Shaping a nanobody interface against the nucleoid-associated protein CMJ51_06285

A surface rich in charged side chains poses a chemical problem for a binder: those groups are well solvated, and covering them costs energy that new interactions must repay. The site considered here, on the nucleoid-associated protein CMJ51_06285 from Planctomycetota, mixed glutamates and arginines with methionines and other nonpolar residues across helices and strands. The binder was a nanobody of 124 residues. All structures and binding effects were computed rather than measured, and the predictions may be mistaken.

Target sequence: MFDALKGMAGLGGLMKDLPKIKERLERAKAELAEMTVEAEVGGGAVKAIADGTMRIRAVHIDPAMMSVLVADGEGQDRAMAEDLVASAVNAALTRAQDMIGAHLQEAAGELGIPLPPGGLPGLI

Starting nanobody sequence: DVQLVESGGGLVHPGGSLRLSCAASGRTDSINTMGWFRQAPGKDREFVAAITLSDGTKYYADSVQGRFTISRDNDKNSVYLQMNSLKPEDTAVYYCAARVGDRFSNKPEKYDYWGRGTQVTVSS

A model of the two together, with the target as the first chain:
């Protein structure tokens, strides 16, 4: 079976493909900045939103939960609320990492490049 | 052997709201992600929102984050898109899509099943 890569070698060499590869991967990174993911914890008591550049865009706390927090001077209830906030943020960031990895894998697949899980050093 | 049927499109003034529905039927037990894409005249089909059915993770394009909400009905293979604060640039045909794979994607070519689309028009 004729290898498609061998057929392309007659078209002026493989070095011509490097600018296209770089451009597509740069576009993939730019696309990630326009994507968000959210995570909720505590049955929706806290929601965090992260983007494809690993920044937290927002944290939303349910008004009923906020009422408990404002009324509480006790360490146990405050510590639980703080734990829920941290959990939401960490969950959103974990989901953002998964989204970034999947997006870069798809970009590499479009170029015919096998990309290991976690991406290529210097491109993530 | 999977059919997706959208409903809920229409004409609305800027600032208004619409709720889109998508019902899935047939062999739906392998579907892990459902979502919405849109296509304005003369433009490419673009990602709007998706939900992973296994864990409920919600993904949004940055342009709709905070205005649109994707949700699902646990008793049905249905997803919904609540569209608030609609703008003229939201005018498009909205397509429901479903993906068998377990990873999120914002690329139309990665989705296995498509609905016929429903028109949303936001006009003064």
């Amino acid at each position: 079976m004729f290898d498609a890569l061998k057929g392309m070698a007659g078209l002026g060499g493989l070095m011509k493909d490097l600018p296209k590869i770089k451009e597509r991967l740069e576009r993939a990174k730019a696309e990630l900045a326009e994507m968000t993911v959210e995570a909720e914890v505590g049955g929706g008591a806290v929601k965090a939103i992260a983007d494809g550049t690993m920044r937290i865009r927002a944290v939303h706390i349910d008004p009923a939960m906020m009422s408990v927090l404002v009324a509480d001077g006790e360490g146990q209830d405050r510590a639980m609320a703080e734990d829920l906030v941290a959990s939401a943020v960490n969950a959103a960031l974990t989901r953002a990492q998964d989204m970034i990895g999947a997006h870069l894998q798809e970009a590499a697949g479009e170029l015919g490049i096998p990309l290991p899980p976690g991406g290529l050093p210097g491109l993530i | 052997d999977v059919q997706l049927v959208e409903s809920g499109g229409g004409l609305v003034h800027p600032g208004g709201s619409l709720r889109l529905s998508c019902a899935a039927s047939g062999r739906t037990d392998s579907i892990n992600t459902m979502g919405w894409f849109r296509q304005a005249p003369g433009k490419d089909r673009e990602f709007v929102a998706a939900i992973t059915l296994s864990d409920g993770t919600k993904y949004y394009a940055d342009s709709v984050q905070g205005r649109f909400t994707i949700s699902r009905d646990n008793d049905k293979n249905s997803v919904y898109l609540q569209m608030n604060s609609l703008k003229p640039e939201d005018t498009a045909v909205y397509y429901c899509a479903a993906r068998v794979g377990d990873r999120f994607s914002n690329k139309p070519e990665k989705y296995d099943y498509w609905g016929r689309g429903t028109q949303v028009t936001v006009s003064s």

Residues were numbered sequentially along each chain, not by an antibody convention. Each candidate carried one substitution and was compared with the parent, the best design up to that point. The starting nanobody had no reliably predicted placement on the target.

1. K110S shortened a CDR3 lysine that had no assignable partner on the target. Once it was introduced, the nanobody was predicted to bind neither more tightly nor more weakly. Its placement remained uncertain, leaving no contacts to interpret, and the parent was kept.

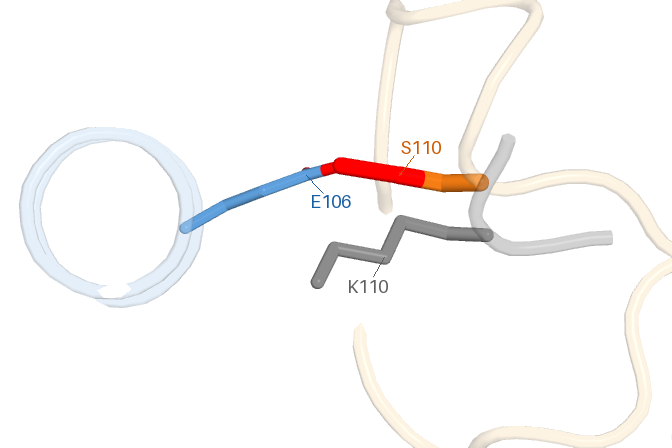
K110S near target E106, with the old side chain gray, the new one orange and the target's residues blue. The close-ups each come from a single predicted structure, whose polar contacts are dashed; some don't hold up in repeat predictions, and the text doesn't count them.

2. Y59K replaced a CDR2 tyrosine, whose contacts were likewise unknown, with a flexible cation. The resulting candidate was predicted to be a looser binder than the parent. Neither had a dependable binding geometry, so no particular interaction could be blamed. The tyrosine stayed.

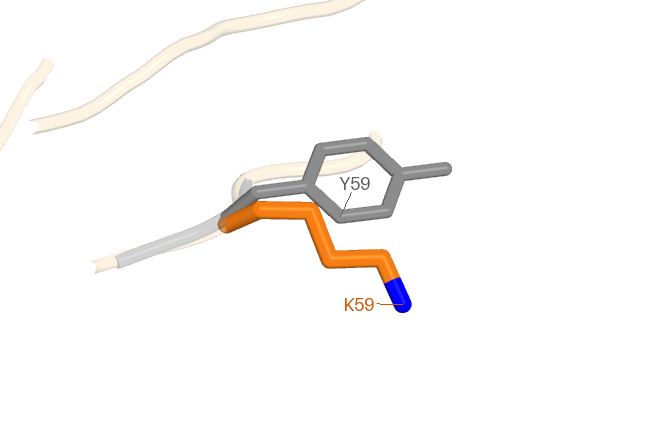
Y59K, with the old binder laid onto the new pose and no target residue close enough to be drawn.

3. Y59Q put a neutral amide in place of the same tyrosine. If this substitution was made, the model indicated, binding would weaken. The placement was again unresolved, but because a neutral replacement also fared poorly, loss of the tyrosine seemed a likelier cause than added charge alone. The candidate was set aside.

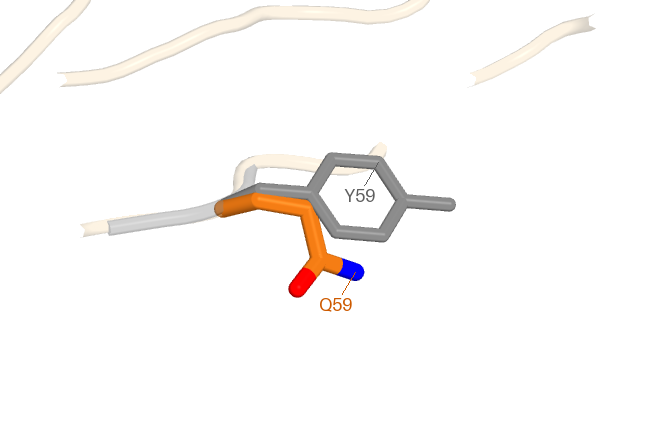
Y59Q, with the old binder laid onto the new pose and no target residue near enough to show.

4. N106W exchanged a small, polar CDR3 residue, with no established contacts, for tryptophan. Predicted engagement of the target intensified. The complex now had a well-defined geometry, in which W106 lay against target E31, M35 and H103 and hydrogen-bonded to that histidine. The indole probably suited this patch because its broad face could cover methionine and the nonpolar part of glutamate while still offering a polar group. This candidate became the parent.

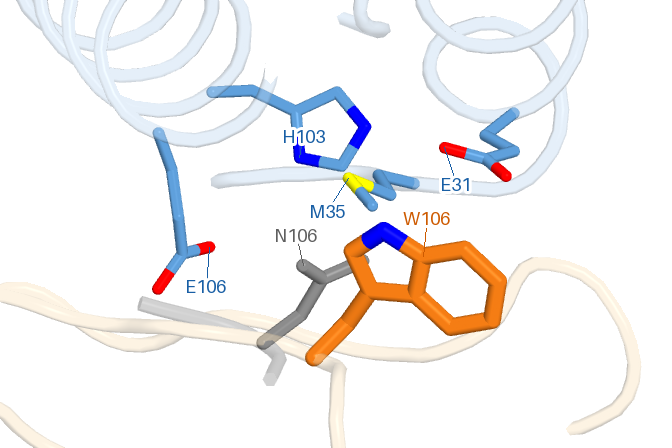
N106W among target E31, M35, H103 and E106.

5. T57A trimmed a CDR2 threonine that rested against target R95. With alanine introduced, the nanobody was predicted to be neither a tighter nor a weaker binder. A57 still touched R95, and the backbone of binder D55 gained a hydrogen bond to that arginine. The threonine hydroxyl therefore appeared dispensable, but removing it brought no clear advantage, and the parent was retained.

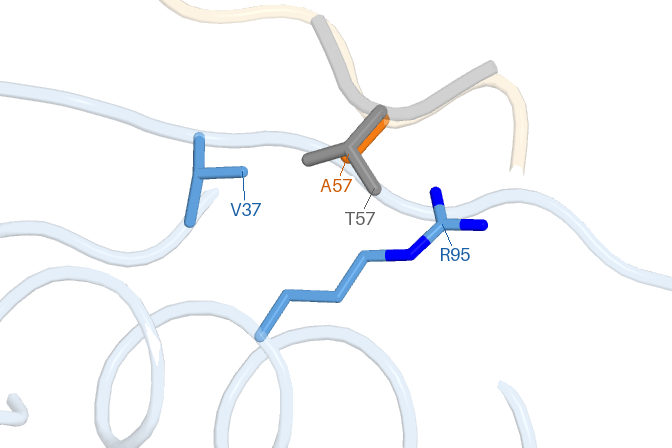
T57A beside target V37 and R95.

6. T57R placed a long, positively charged side chain at the same point of contact with target R95. This candidate was predicted to bind far more loosely than the parent, and it could no longer be positioned reliably. Since threonine and alanine were both accommodated, crowding or repulsion between the arginines was a plausible cause. T57 was kept.

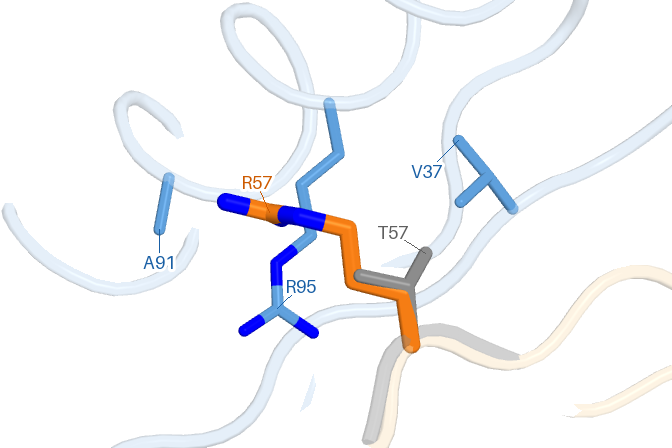
T57R laid onto the earlier design's pose, with target V37, A91 and R95.

7. F104Y added a hydroxyl to a CDR3 ring that packed against target M35 and M99. If tyrosine took this position, binding was expected to weaken. The model no longer settled on a trustworthy arrangement. The longer side chain may have lacked room, or held its hydroxyl against the methionines without a partner. The substitution was not adopted.

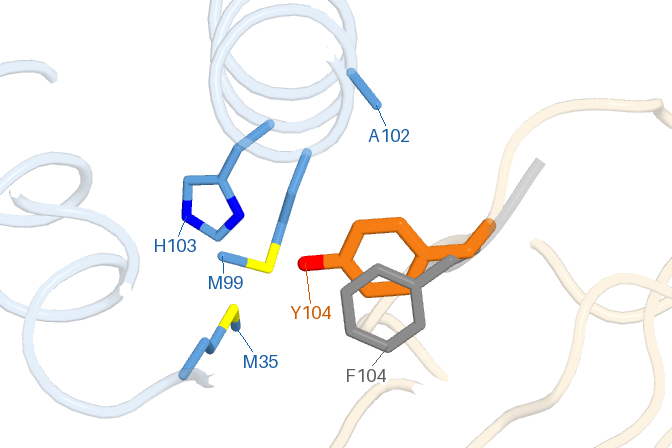
F104Y with target M35, M99, A102 and H103.

8. F104N removed that ring from target M35 and M99 in exchange for a small amide. Predicted engagement persisted roughly unchanged. N104 only grazed target E106. Binder W106 gained contact with target M99 but lost its contact with E31 and its hydrogen bond to H103, while binder R99 lost a salt bridge to target E106. The shift of the tryptophan may have compensated for the missing ring. Position 104 thus seemed to tolerate shrinking better than lengthening, and polarity alone could not explain the tyrosine result. The parent stood.

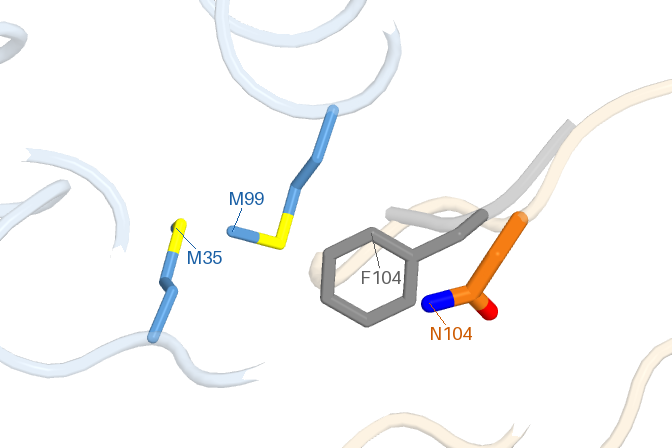
F104N next to target M35 and M99.

9. Y59K was examined in the W106 parent, where the tyrosine could be seen lying on target V37 and M99. Once lysine was introduced, the nanobody became a much weaker predicted binder, with no dependable placement. A valine and methionine surface offers little to repay the desolvation of a charge, and a slender chain probably covered it less well than a ring. Y59 remained.

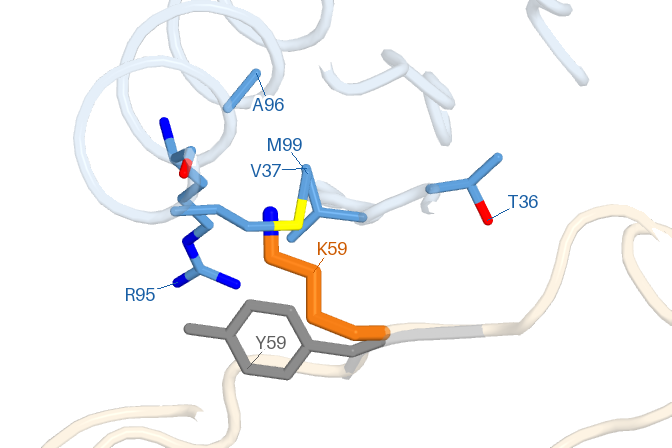
Y59K laid onto the earlier design's pose, with target T36, V37, R95, A96 and M99.

10. S105K replaced a CDR3 serine that hydrogen-bonded to target E106. The resulting candidate was predicted to be a looser binder than the parent. Its geometry was uncertain, so no salt bridge to the glutamate could be established. Despite its complementary charge, lysine was perhaps too long for a contact made at the reach of a serine hydroxyl. The serine was retained.

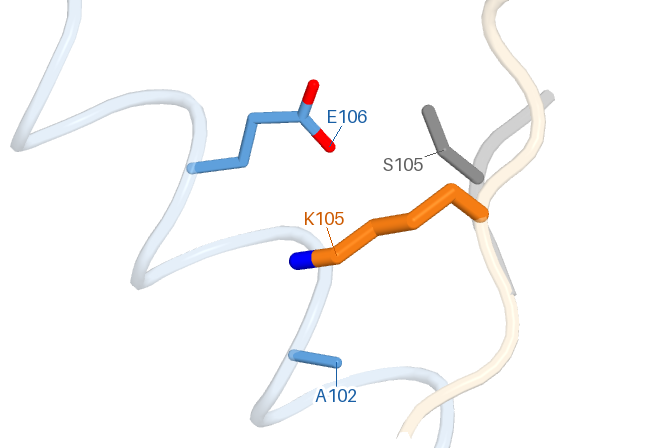
S105K near target A102 and E106.

11. W106H reduced the indole that contacted target E31, M35 and H103 to an imidazole. If this substitution was made, binding was predicted to weaken. The well-defined placement disappeared as well. Histidine is aromatic and can form hydrogen bonds, but it is smaller and more polar, so the result suggested that the extent of the tryptophan surface mattered. The parent was unchanged.

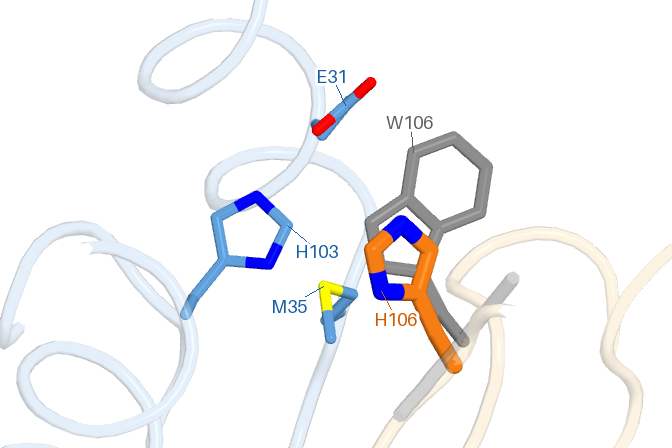
W106H facing target E31, M35 and H103.

12. Y59R set a planar guanidinium in place of the ring covering target V37 and M99. Predicted engagement waned sharply, and the nanobody's position became uncertain. Lysine, glutamine and arginine had now each fared worse than tyrosine, consistent with a need for aromatic packing that flexible, polar side chains could not meet. The candidate was discarded.

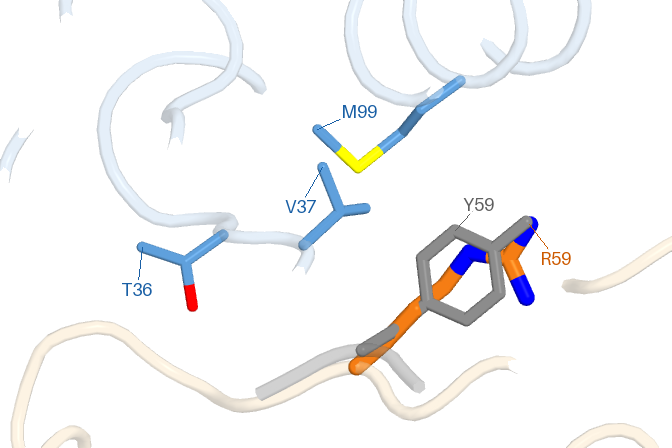
Y59R with target T36, V37 and M99.

13. R103Y altered a CDR3 arginine that leaned on target A102 and hydrogen-bonded to target Q105. Once tyrosine was introduced, the nanobody became a weaker predicted binder. No reliable complex was obtained, but a rigid ring may have been unable to reproduce the reach and hydrogen bonding of arginine. R103 was kept.

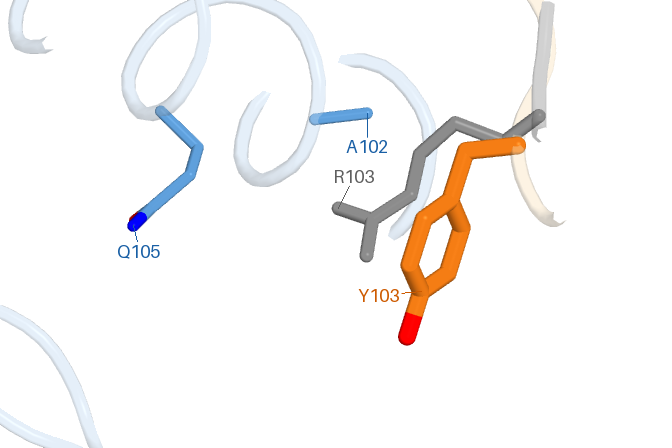
R103Y beside target A102 and Q105.

14. K110S was evaluated in the W106 parent, in which the lysine lay against target E106. The resulting candidate was predicted to be a tighter binder than the parent. S110 formed a hydrogen bond to that glutamate, although binder R99 lost its salt bridge to it. A short hydroxyl may have fitted there better than a long lysine, though the exchange of contacts did not fully explain the gain. The same substitution had made little difference in the starting design, which suggested that its value depended on an interface already being in place. This candidate became the parent.

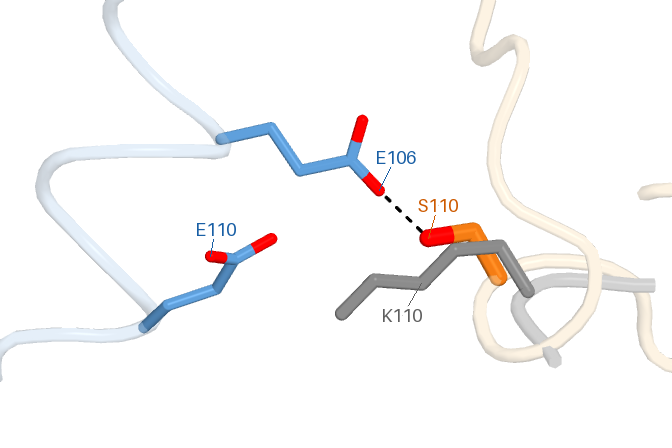
K110S with target E106 and E110.

15. K107G removed a CDR3 side chain that touched target E106, formed a salt bridge with target E110 and lay close to the like charge of target R24. If glycine was introduced, binding was predicted to improve greatly. G107 made no persistent contact with the target, while binder F104 regained packing against target M35, which had lapsed in the parent. Relief of repulsion from R24, or greater backbone freedom that let the loop settle, could have outweighed the lost salt bridge; this one substitution could not distinguish them. It was carried forward.

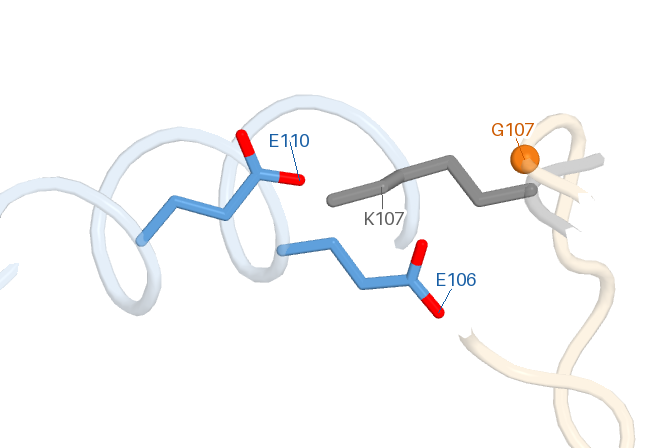
K107G near target E106 and E110.

16. W106I put a branched aliphatic residue in place of the tryptophan, which in this parent spanned target E31, E34, M35 and H103. Predicted engagement waned. I106 still met M35 and H103 but no longer reached the glutamates, and a new contact between binder F47 and target M35 did not make up the difference. Asparagine, histidine and isoleucine had all fallen short of tryptophan, pointing to breadth of coverage as its likely advantage. The parent was retained.

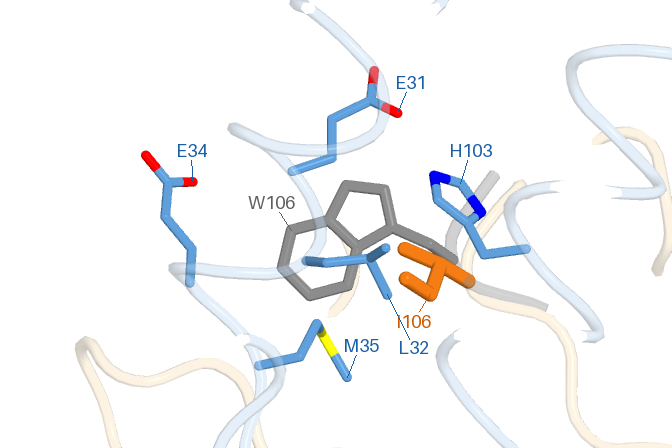
W106I among target E31, L32, E34, M35 and H103.

The best design overall was candidate 15, which combined N106W, K110S and K107G. It was predicted to bind far better than the starting nanobody, through a well-defined interface.

Final nanobody sequence: DVQLVESGGGLVHPGGSLRLSCAASGRTDSINTMGWFRQAPGKDREFVAAITLSDGTKYYADSVQGRFTISRDNDKNSVYLQMNSLKPEDTAVYYCAARVGDRFSWGPESYDYWGRGTQVTVSS

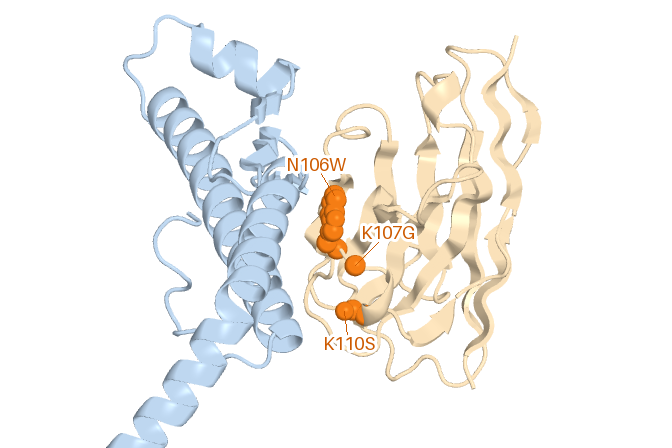
The whole final complex, with the target pale blue, the binder pale orange and the side chains that differ from the start as orange spheres.

In the final model, CDR3 and CDR2 shared the interface with the adjoining framework. Binder K58, Y60 and D62 made backbone-to-backbone hydrogen bonds with target E38, T36 and E34, respectively. Binder D62 also formed a salt bridge with target R57, and binder Q65 rested on target T36 and I49. The salt bridge from binder R99 to target E106 was present again, whereas the S110 hydrogen bond was no longer evident. None of these contacting framework residues, nor K58 or R99, was varied, so their contributions remained untested.

The predictions favored broad aromatic cover of the target's methionine-rich surface: tryptophan at binder position 106, over target E31, E34, M35 and H103, and tyrosine at 59, over target V37 and M99. Phenylalanine at binder 104 joined this packing, although asparagine served about as well. Around these residues, they favored a small side chain at binder 57 beside target R95, arginine at 103 against target A102, serine at 105 hydrogen-bonded to target E106, glycine at 107 and serine at 110. They disfavored smaller replacements for binder W106, flexible polar replacements for Y59, and tyrosine at 103 or 104. Despite the target's many glutamates, the predictions also argued against adding long cationic side chains at binder 57, 59 or 105, and against keeping the lysines at 107 and 110.